A nanobody against an archaeal Rieske protein, mutant by mutant

The target was an archaeal Rieske protein, a member of a family that carries a 2Fe-2S cluster.

Target sequence: MTKIFLANYEEIPENGIKKIDFGGRPSIIIKYKGRIFAYIDVCTHLGGPLNLDNDVLRCEWHDSTFDVITGKAKSGPAPKDSKLIRLPVIIEEGKIYYVYEE

Starting nanobody, 124 residues: QVQLQESGGGLVQAGGSLRLSCAASEHSDSLLVVGWFRQAPGKEREFVAAILWINGKTYYADSVKGRFTISRDNAKRTQYLQMSSLKPEDTAVYYCAAGQTFYGPDGSEYYEYWGQGTQVTVSS

The target's site combined strand residues, including Arg35 to Phe37 and Val89 to Ile91, with loop residues such as Ile69 and Arg86 and both chain ends. Numbering runs sequentially along each chain and follows no antibody scheme. All structures and outcomes here were computed, and none was confirmed by experiment. Each mutant was made from and compared with the best design so far, called the reference. Changes always refer to the nanobody.

The first mutant carried Lys57Tyr in CDR2, where the lysine had no steady contact with the target. It was far inferior by the score. No reliable bound arrangement emerged, and the contacts did not explain why.

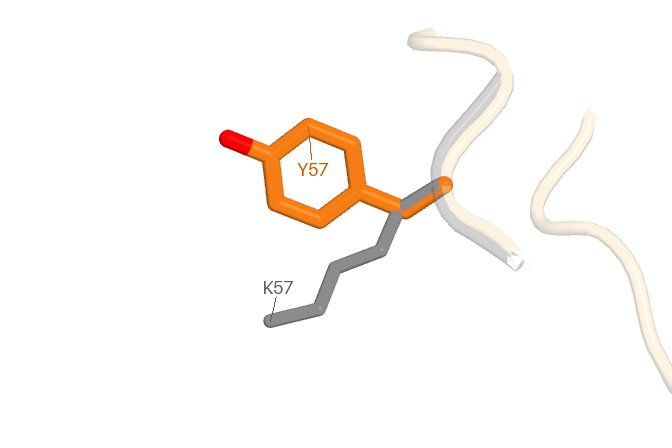
Lys57Tyr overlaid on the earlier pose, with the old side chain gray and the new one orange; target residues, blue in these close-ups, are too distant to appear. In every panel, a dashed line is a polar contact in that particular model; only those that persist from model to model count as bonds in the text.

Gln100Glu, Thr101Val and Glu109Lys came together in CDR3. Gln100 had lain against the target's Ile69 and Arg86, hydrogen bonding to the backbone of the first and also to the second. Thr101 had bonded to the target's Ile36 backbone and touched Val89 and Ile91, while the Glu109 backbone had bonded to the target's Arg35. The combination was predicted to destabilize the complex greatly. The nanobody could not be placed with confidence, and no single change could be blamed.

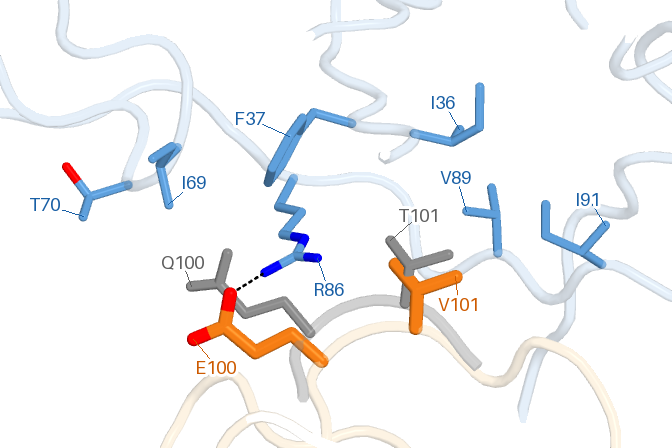
Thr101Val and Gln100Glu with target residues Ile36, Ile69, Arg86, Val89 and Ile91.

Thr101Leu replaced only the threonine that met the target's Ile36, Val89 and Ile91. This mutant scored far below the reference and had no dependable pose. Leucine lacks the hydroxyl and reaches farther, so it may have crowded a tight space.

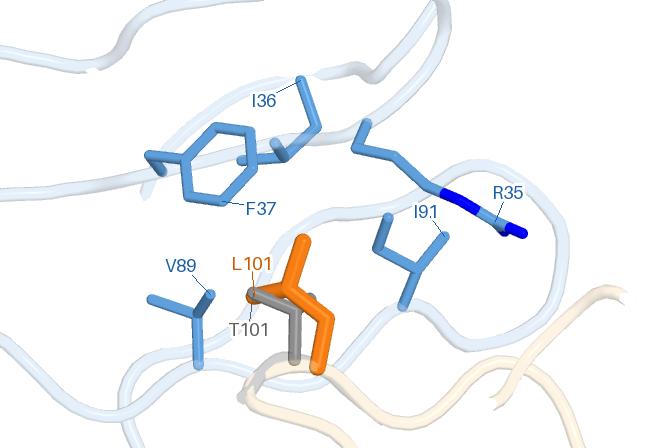
Thr101Leu among the target's Ile36, Phe37, Val89 and Ile91.

Gln100Tyr put an aromatic ring where glutamine had bonded to the target's Ile69 and Arg86. The change was predicted to stabilize the complex substantially, and the mutant became the reference. The tyrosine gave up those hydrogen bonds but rested against the target's Phe37, Ile69, Thr70 and Arg86, suggesting that covering this partly hydrophobic patch was worth more. Other contacts shifted too, and the nanobody's Ser30 gained a hydrogen bond to the target's Lys83.

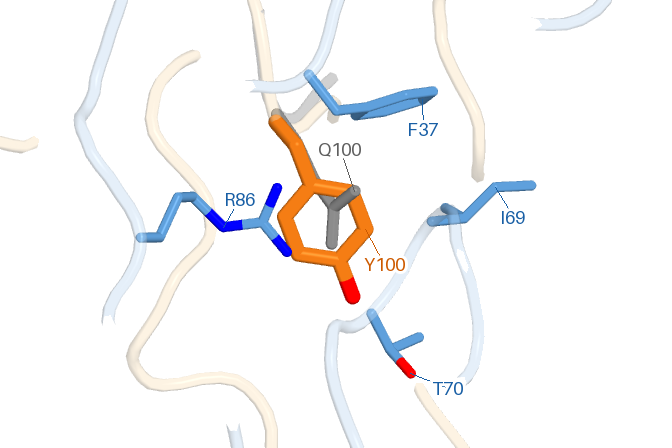
Gln100Tyr with the target's Phe37, Ile69, Thr70 and Arg86.

In CDR1, Ser30Asp altered that serine, which also touched the target's Arg86. The mutant was superior by the score and was carried forward. Aspartate formed salt bridges with the target's Lys83 and Arg86, so a negative charge probably suited this basic pair better than a neutral hydroxyl.

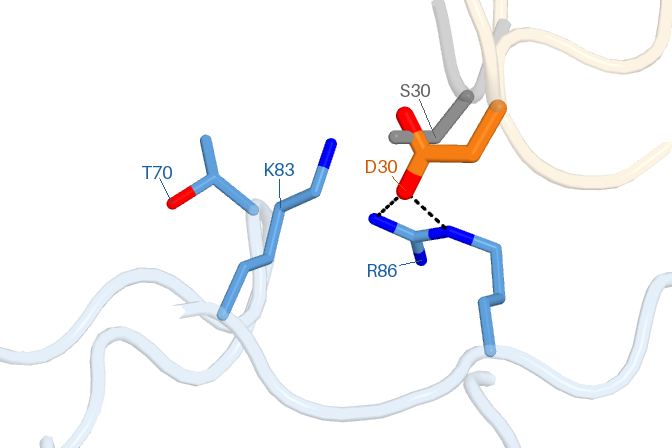
Ser30Asp beside the target's Thr70, Lys83 and Arg86.

Tyr100Glu exchanged the ring lying on the target's Phe37, Ile69 and Arg86 for an acid. A large destabilization was predicted, with no trustworthy pose. Despite the nearby arginine, the position apparently needed nonpolar surface, and a carboxylate would be costly to bury there.

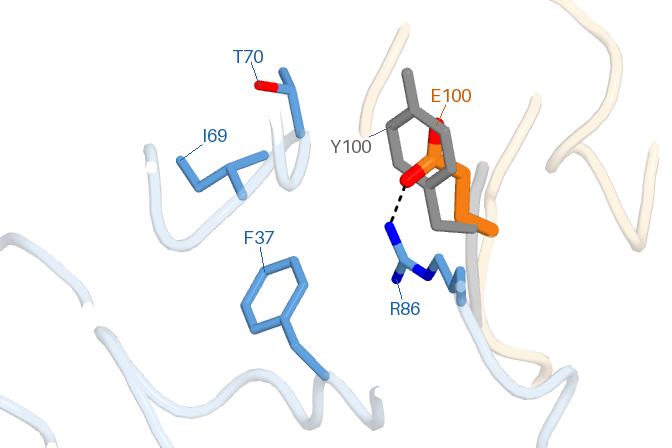
Tyr100Glu with the target's Phe37, Ile69, Thr70 and Arg86.

Thr101Val, now on its own, swapped a methyl for the hydroxyl of the residue bonded to the target's Ile36 backbone. By the score it was inferior. Valine still touched the target's Val89 and Ile91 but lost the hydrogen bond, which may have accounted for the cost in this background.

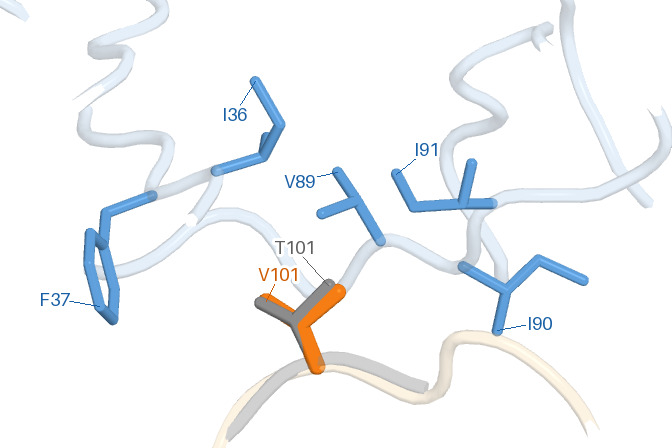
Thr101Val near the target's Ile36, Val89 and Ile91.

Ile54Asn made a CDR2 residue polar where it had leaned on the target's Pro88, Val99 and Tyr100. The score was essentially unchanged, and the reference stayed. Asparagine hydrogen bonded to the backbone of the target's Val99 and Tyr100, touched its Glu101 and paired backbones with its Glu102. Polar bonds seemed to compensate for the lost packing.

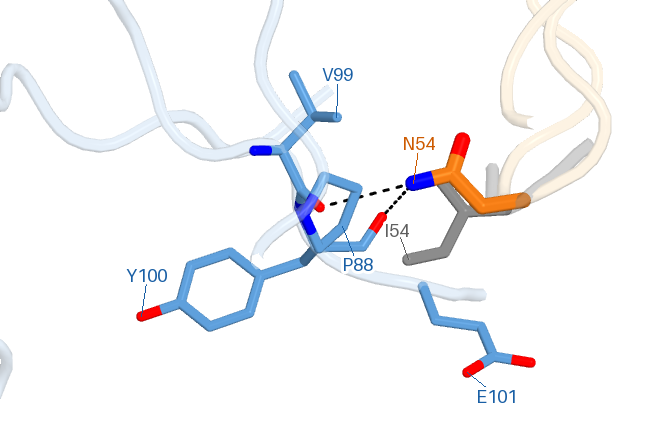
Ile54Asn with the target's Pro88, Val99, Tyr100 and Glu101.

Another mutant combined Asn55Ile in CDR2 with Thr101Phe and Gly104Phe in CDR3. Asn55 had touched the target's Met1, Thr101 had held its bond to the target's Ile36, and Gly104 had only grazed the target's Ile91. Together the changes were far inferior by the score. Ile55 met the target's Met1 and Tyr100, Phe101 spread over its Arg35, Ile36, Phe37 and Ile91, and Phe104 found no steady partner. The nanobody's residues 101 and 103 both lost their bonds to the Ile36 backbone. Extra bulk may have displaced CDR3, though the changes were not separated.

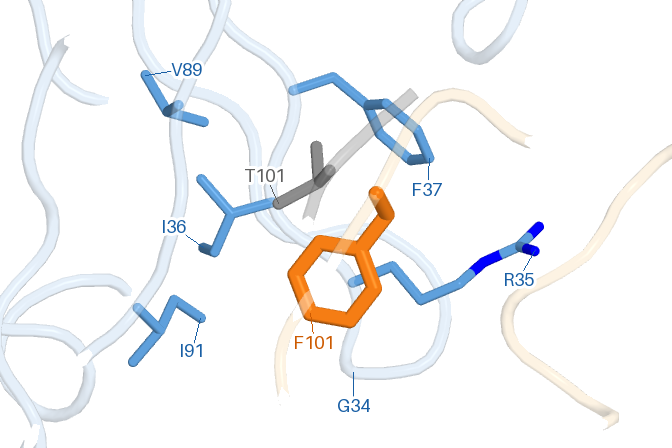
Thr101Phe with the target's Arg35, Ile36, Phe37 and Ile91.

Trp53Arg changed a CDR2 residue with no lasting target contact. It made no appreciable difference to the score and was not kept. Arginine likewise stayed clear of the target, as expected of a position outside the interface.

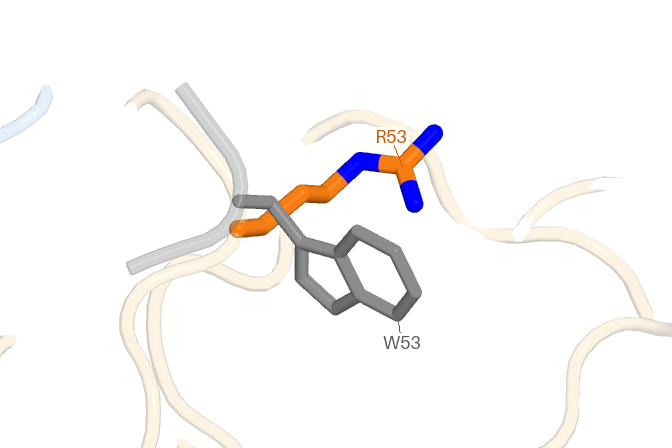
Trp53Arg, with no target residue near enough to draw.

Leu32Tyr enlarged a CDR1 residue that had touched the target's Val99. The model predicted a less stable complex. Tyrosine lay on the target's Arg86 and Pro88 instead, and the nanobody's Ile54 lost contact with the target's Tyr100. The larger ring may have nudged the neighboring loop.

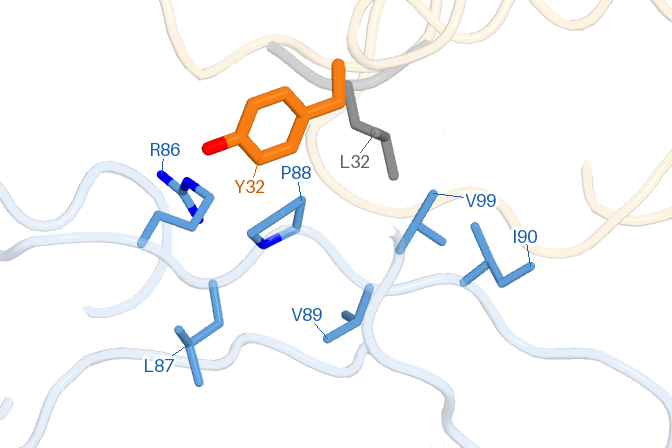
Leu32Tyr with the target's Arg86, Pro88 and Val99.

Asp30Tyr removed the acid paired with the target's Lys83 and Arg86. The mutant proved inferior by the score. Tyrosine touched both residues but formed no salt bridges, suggesting that charge mattered more than bulk here.

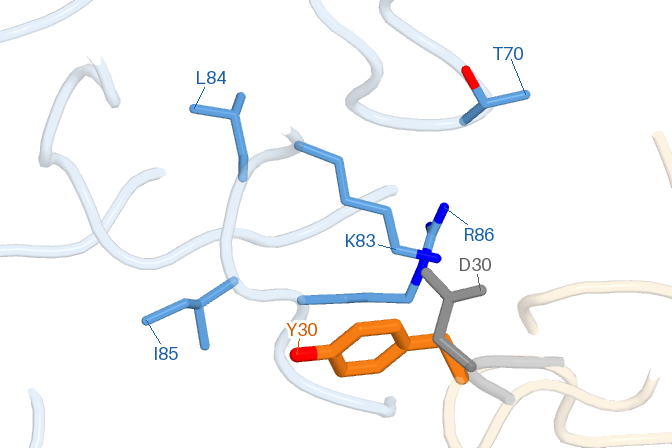
Asp30Tyr near the target's Thr70, Lys83 and Arg86.

Trp53Arg and Lys57Tyr were then combined with Gly99Asp in CDR3. Neither Trp53 nor Gly99 had a steady contact, while Lys57 by now touched the target's Met1. This mutant was predicted to stabilize the complex, and all three changes entered the reference. Asp99 formed a salt bridge with the target's Arg35, Tyr57 lay on Met1, and Arg53 remained free. The nanobody's Leu52 also reached Met1, and its Ile54 paired backbones with the target's Glu102. The salt bridge was a plausible contributor, but Gly99Asp was never tested alone. Lys57Tyr had fared badly in the starting design, so its effect apparently depended on context.

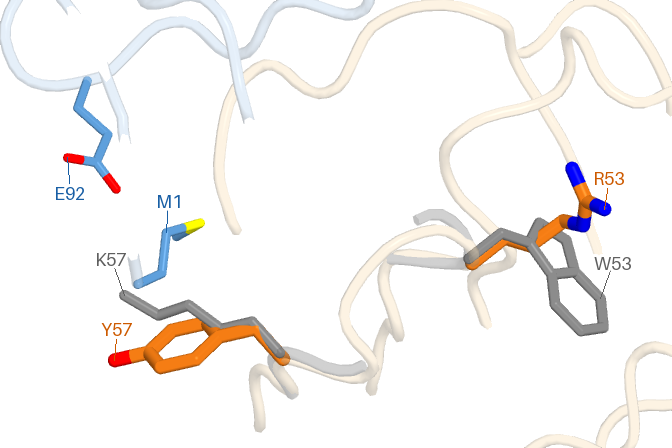
Lys57Tyr and Trp53Arg with the target's Met1 and Glu92.

Tyr100Pro replaced the ring then covering the target's Ile69, Thr70 and Arg86. The predicted destabilization was large. Proline touched the target's Phe37 and Arg86 but no longer Ile69 or Thr70, and CDR2 contacts rearranged. It was probably too short for the patch and may have constrained the loop backbone.

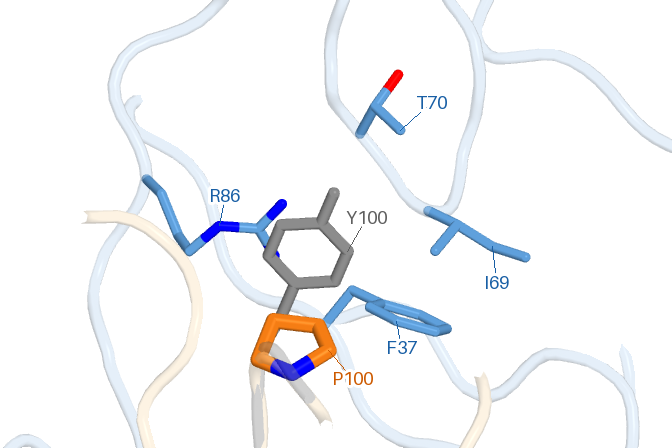
Tyr100Pro with the target's Phe37, Ile69, Thr70 and Arg86.

Leu52Val shortened the CDR2 side chain resting on the target's Met1. The result was far inferior by the score. Valine made no steady contact, and the backbone bond between the nanobody's Ile54 and the target's Glu102 disappeared. Leucine's reach may have helped seat CDR2 against the target's chain ends.

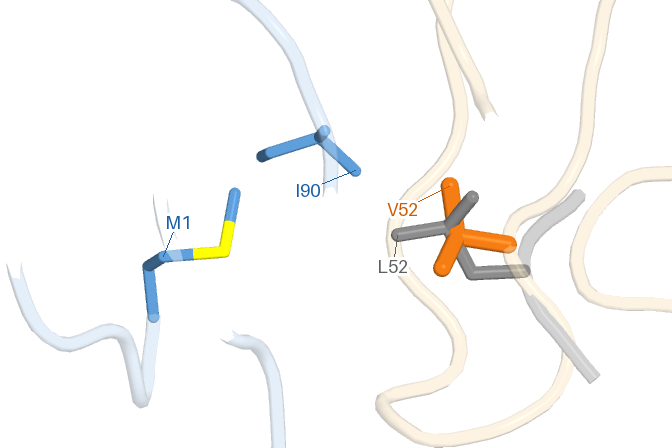
Leu52Val near the target's Met1 and Ile90.

Leu32Tyr, Asp99Ile and Phe102Leu were made together. Leu32 had only brushed the target's Pro88, Val89 and Ile90, Asp99 had paired with its Arg35, and Phe102 had shared a backbone hydrogen bond with its Ile91. The mutant was predicted to be much less stable as a complex, and no credible pose was found. Isoleucine could not keep the salt bridge, and Leu32Tyr had been unfavorable before, but each change's share remained unknown.

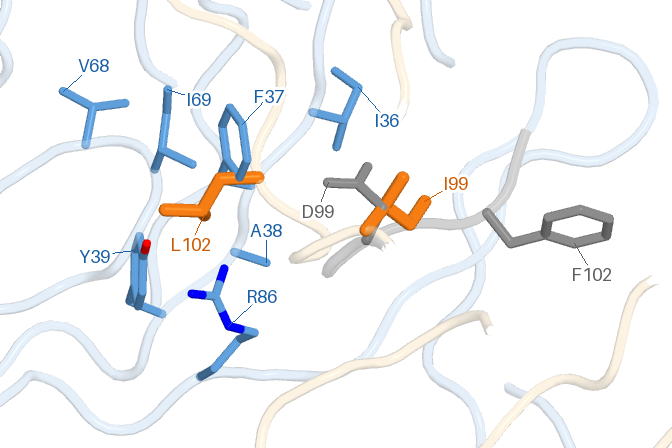
Phe102Leu and Asp99Ile overlaid on the earlier pose, with target residues including Ile36, Phe37, Ile69 and Arg86.

Thr101Val was tried in the current reference, where threonine bonded to the target's Ile36 backbone and touched Val89. This time the score stayed about level, and threonine was retained. Valine lost the bond but touched the target's Val89 and Ile91, and the nanobody's Tyr103 gained contact with Ile36. Added packing may have offset the loss, making the hydroxyl's value depend on its surroundings.

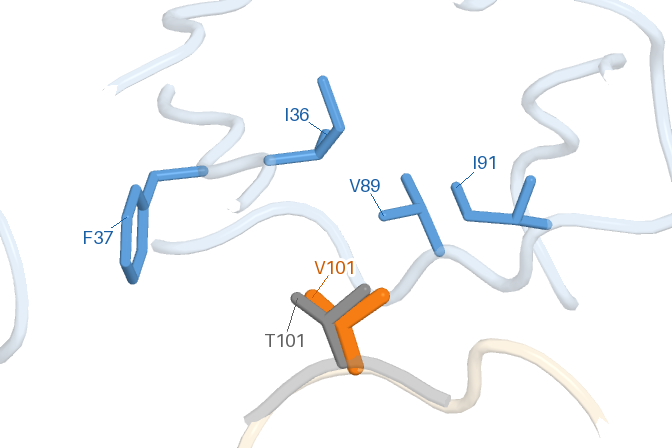
Thr101Val with the target's Ile36, Phe37, Val89 and Ile91.

The best design overall carried Ser30Asp, Trp53Arg, Lys57Tyr, Gly99Asp and Gln100Tyr. It was far superior to the start by the score, with a confidently predicted interface.

Final sequence: QVQLQESGGGLVQAGGSLRLSCAASEHSDDLLVVGWFRQAPGKEREFVAAILRINGYTYYADSVKGRFTISRDNAKRTQYLQMSSLKPEDTAVYYCAADYTFYGPDGSEYYEYWGQGTQVTVSS

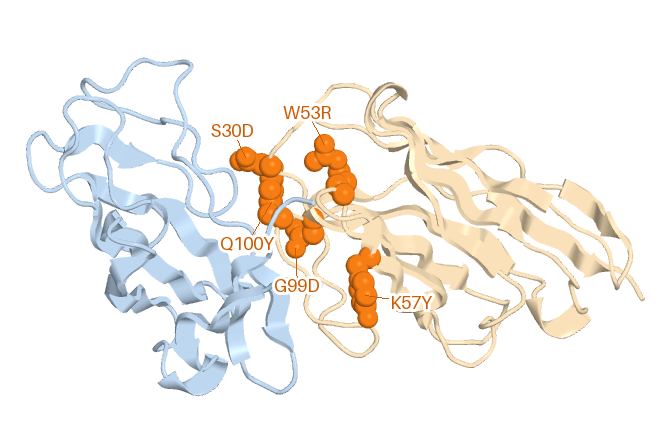
The final complex, with the target pale blue, the nanobody pale orange and side chains that differ from the start as orange spheres.

The predictions favored an interface carried by CDR3. Nanobody position 100 did best with tyrosine over the target's Ile69, Thr70 and Arg86, and poorly with glutamate or proline. Position 101 suited a compact side chain, with threonine the safest, valine sometimes tolerated and leucine strongly disfavored. Its bond to the target's Ile36 backbone was joined by another from the nanobody's Tyr103, while the nanobody's Phe102 paired backbones with the target's Ile91.

Around that core, the predictions favored aspartate at nanobody position 30, facing the target's Lys83 and Arg86. Acids at nanobody positions 99 and 112 paired with the target's Arg35, although neither was tested separately. In CDR2, position 52 preferred leucine's reach to the target's Met1, position 54 accepted isoleucine or asparagine, and position 53 tolerated arginine as well as tryptophan. Changes to avoid included tyrosine at positions 30 or 32, shortening at 52, and added bulk at 101.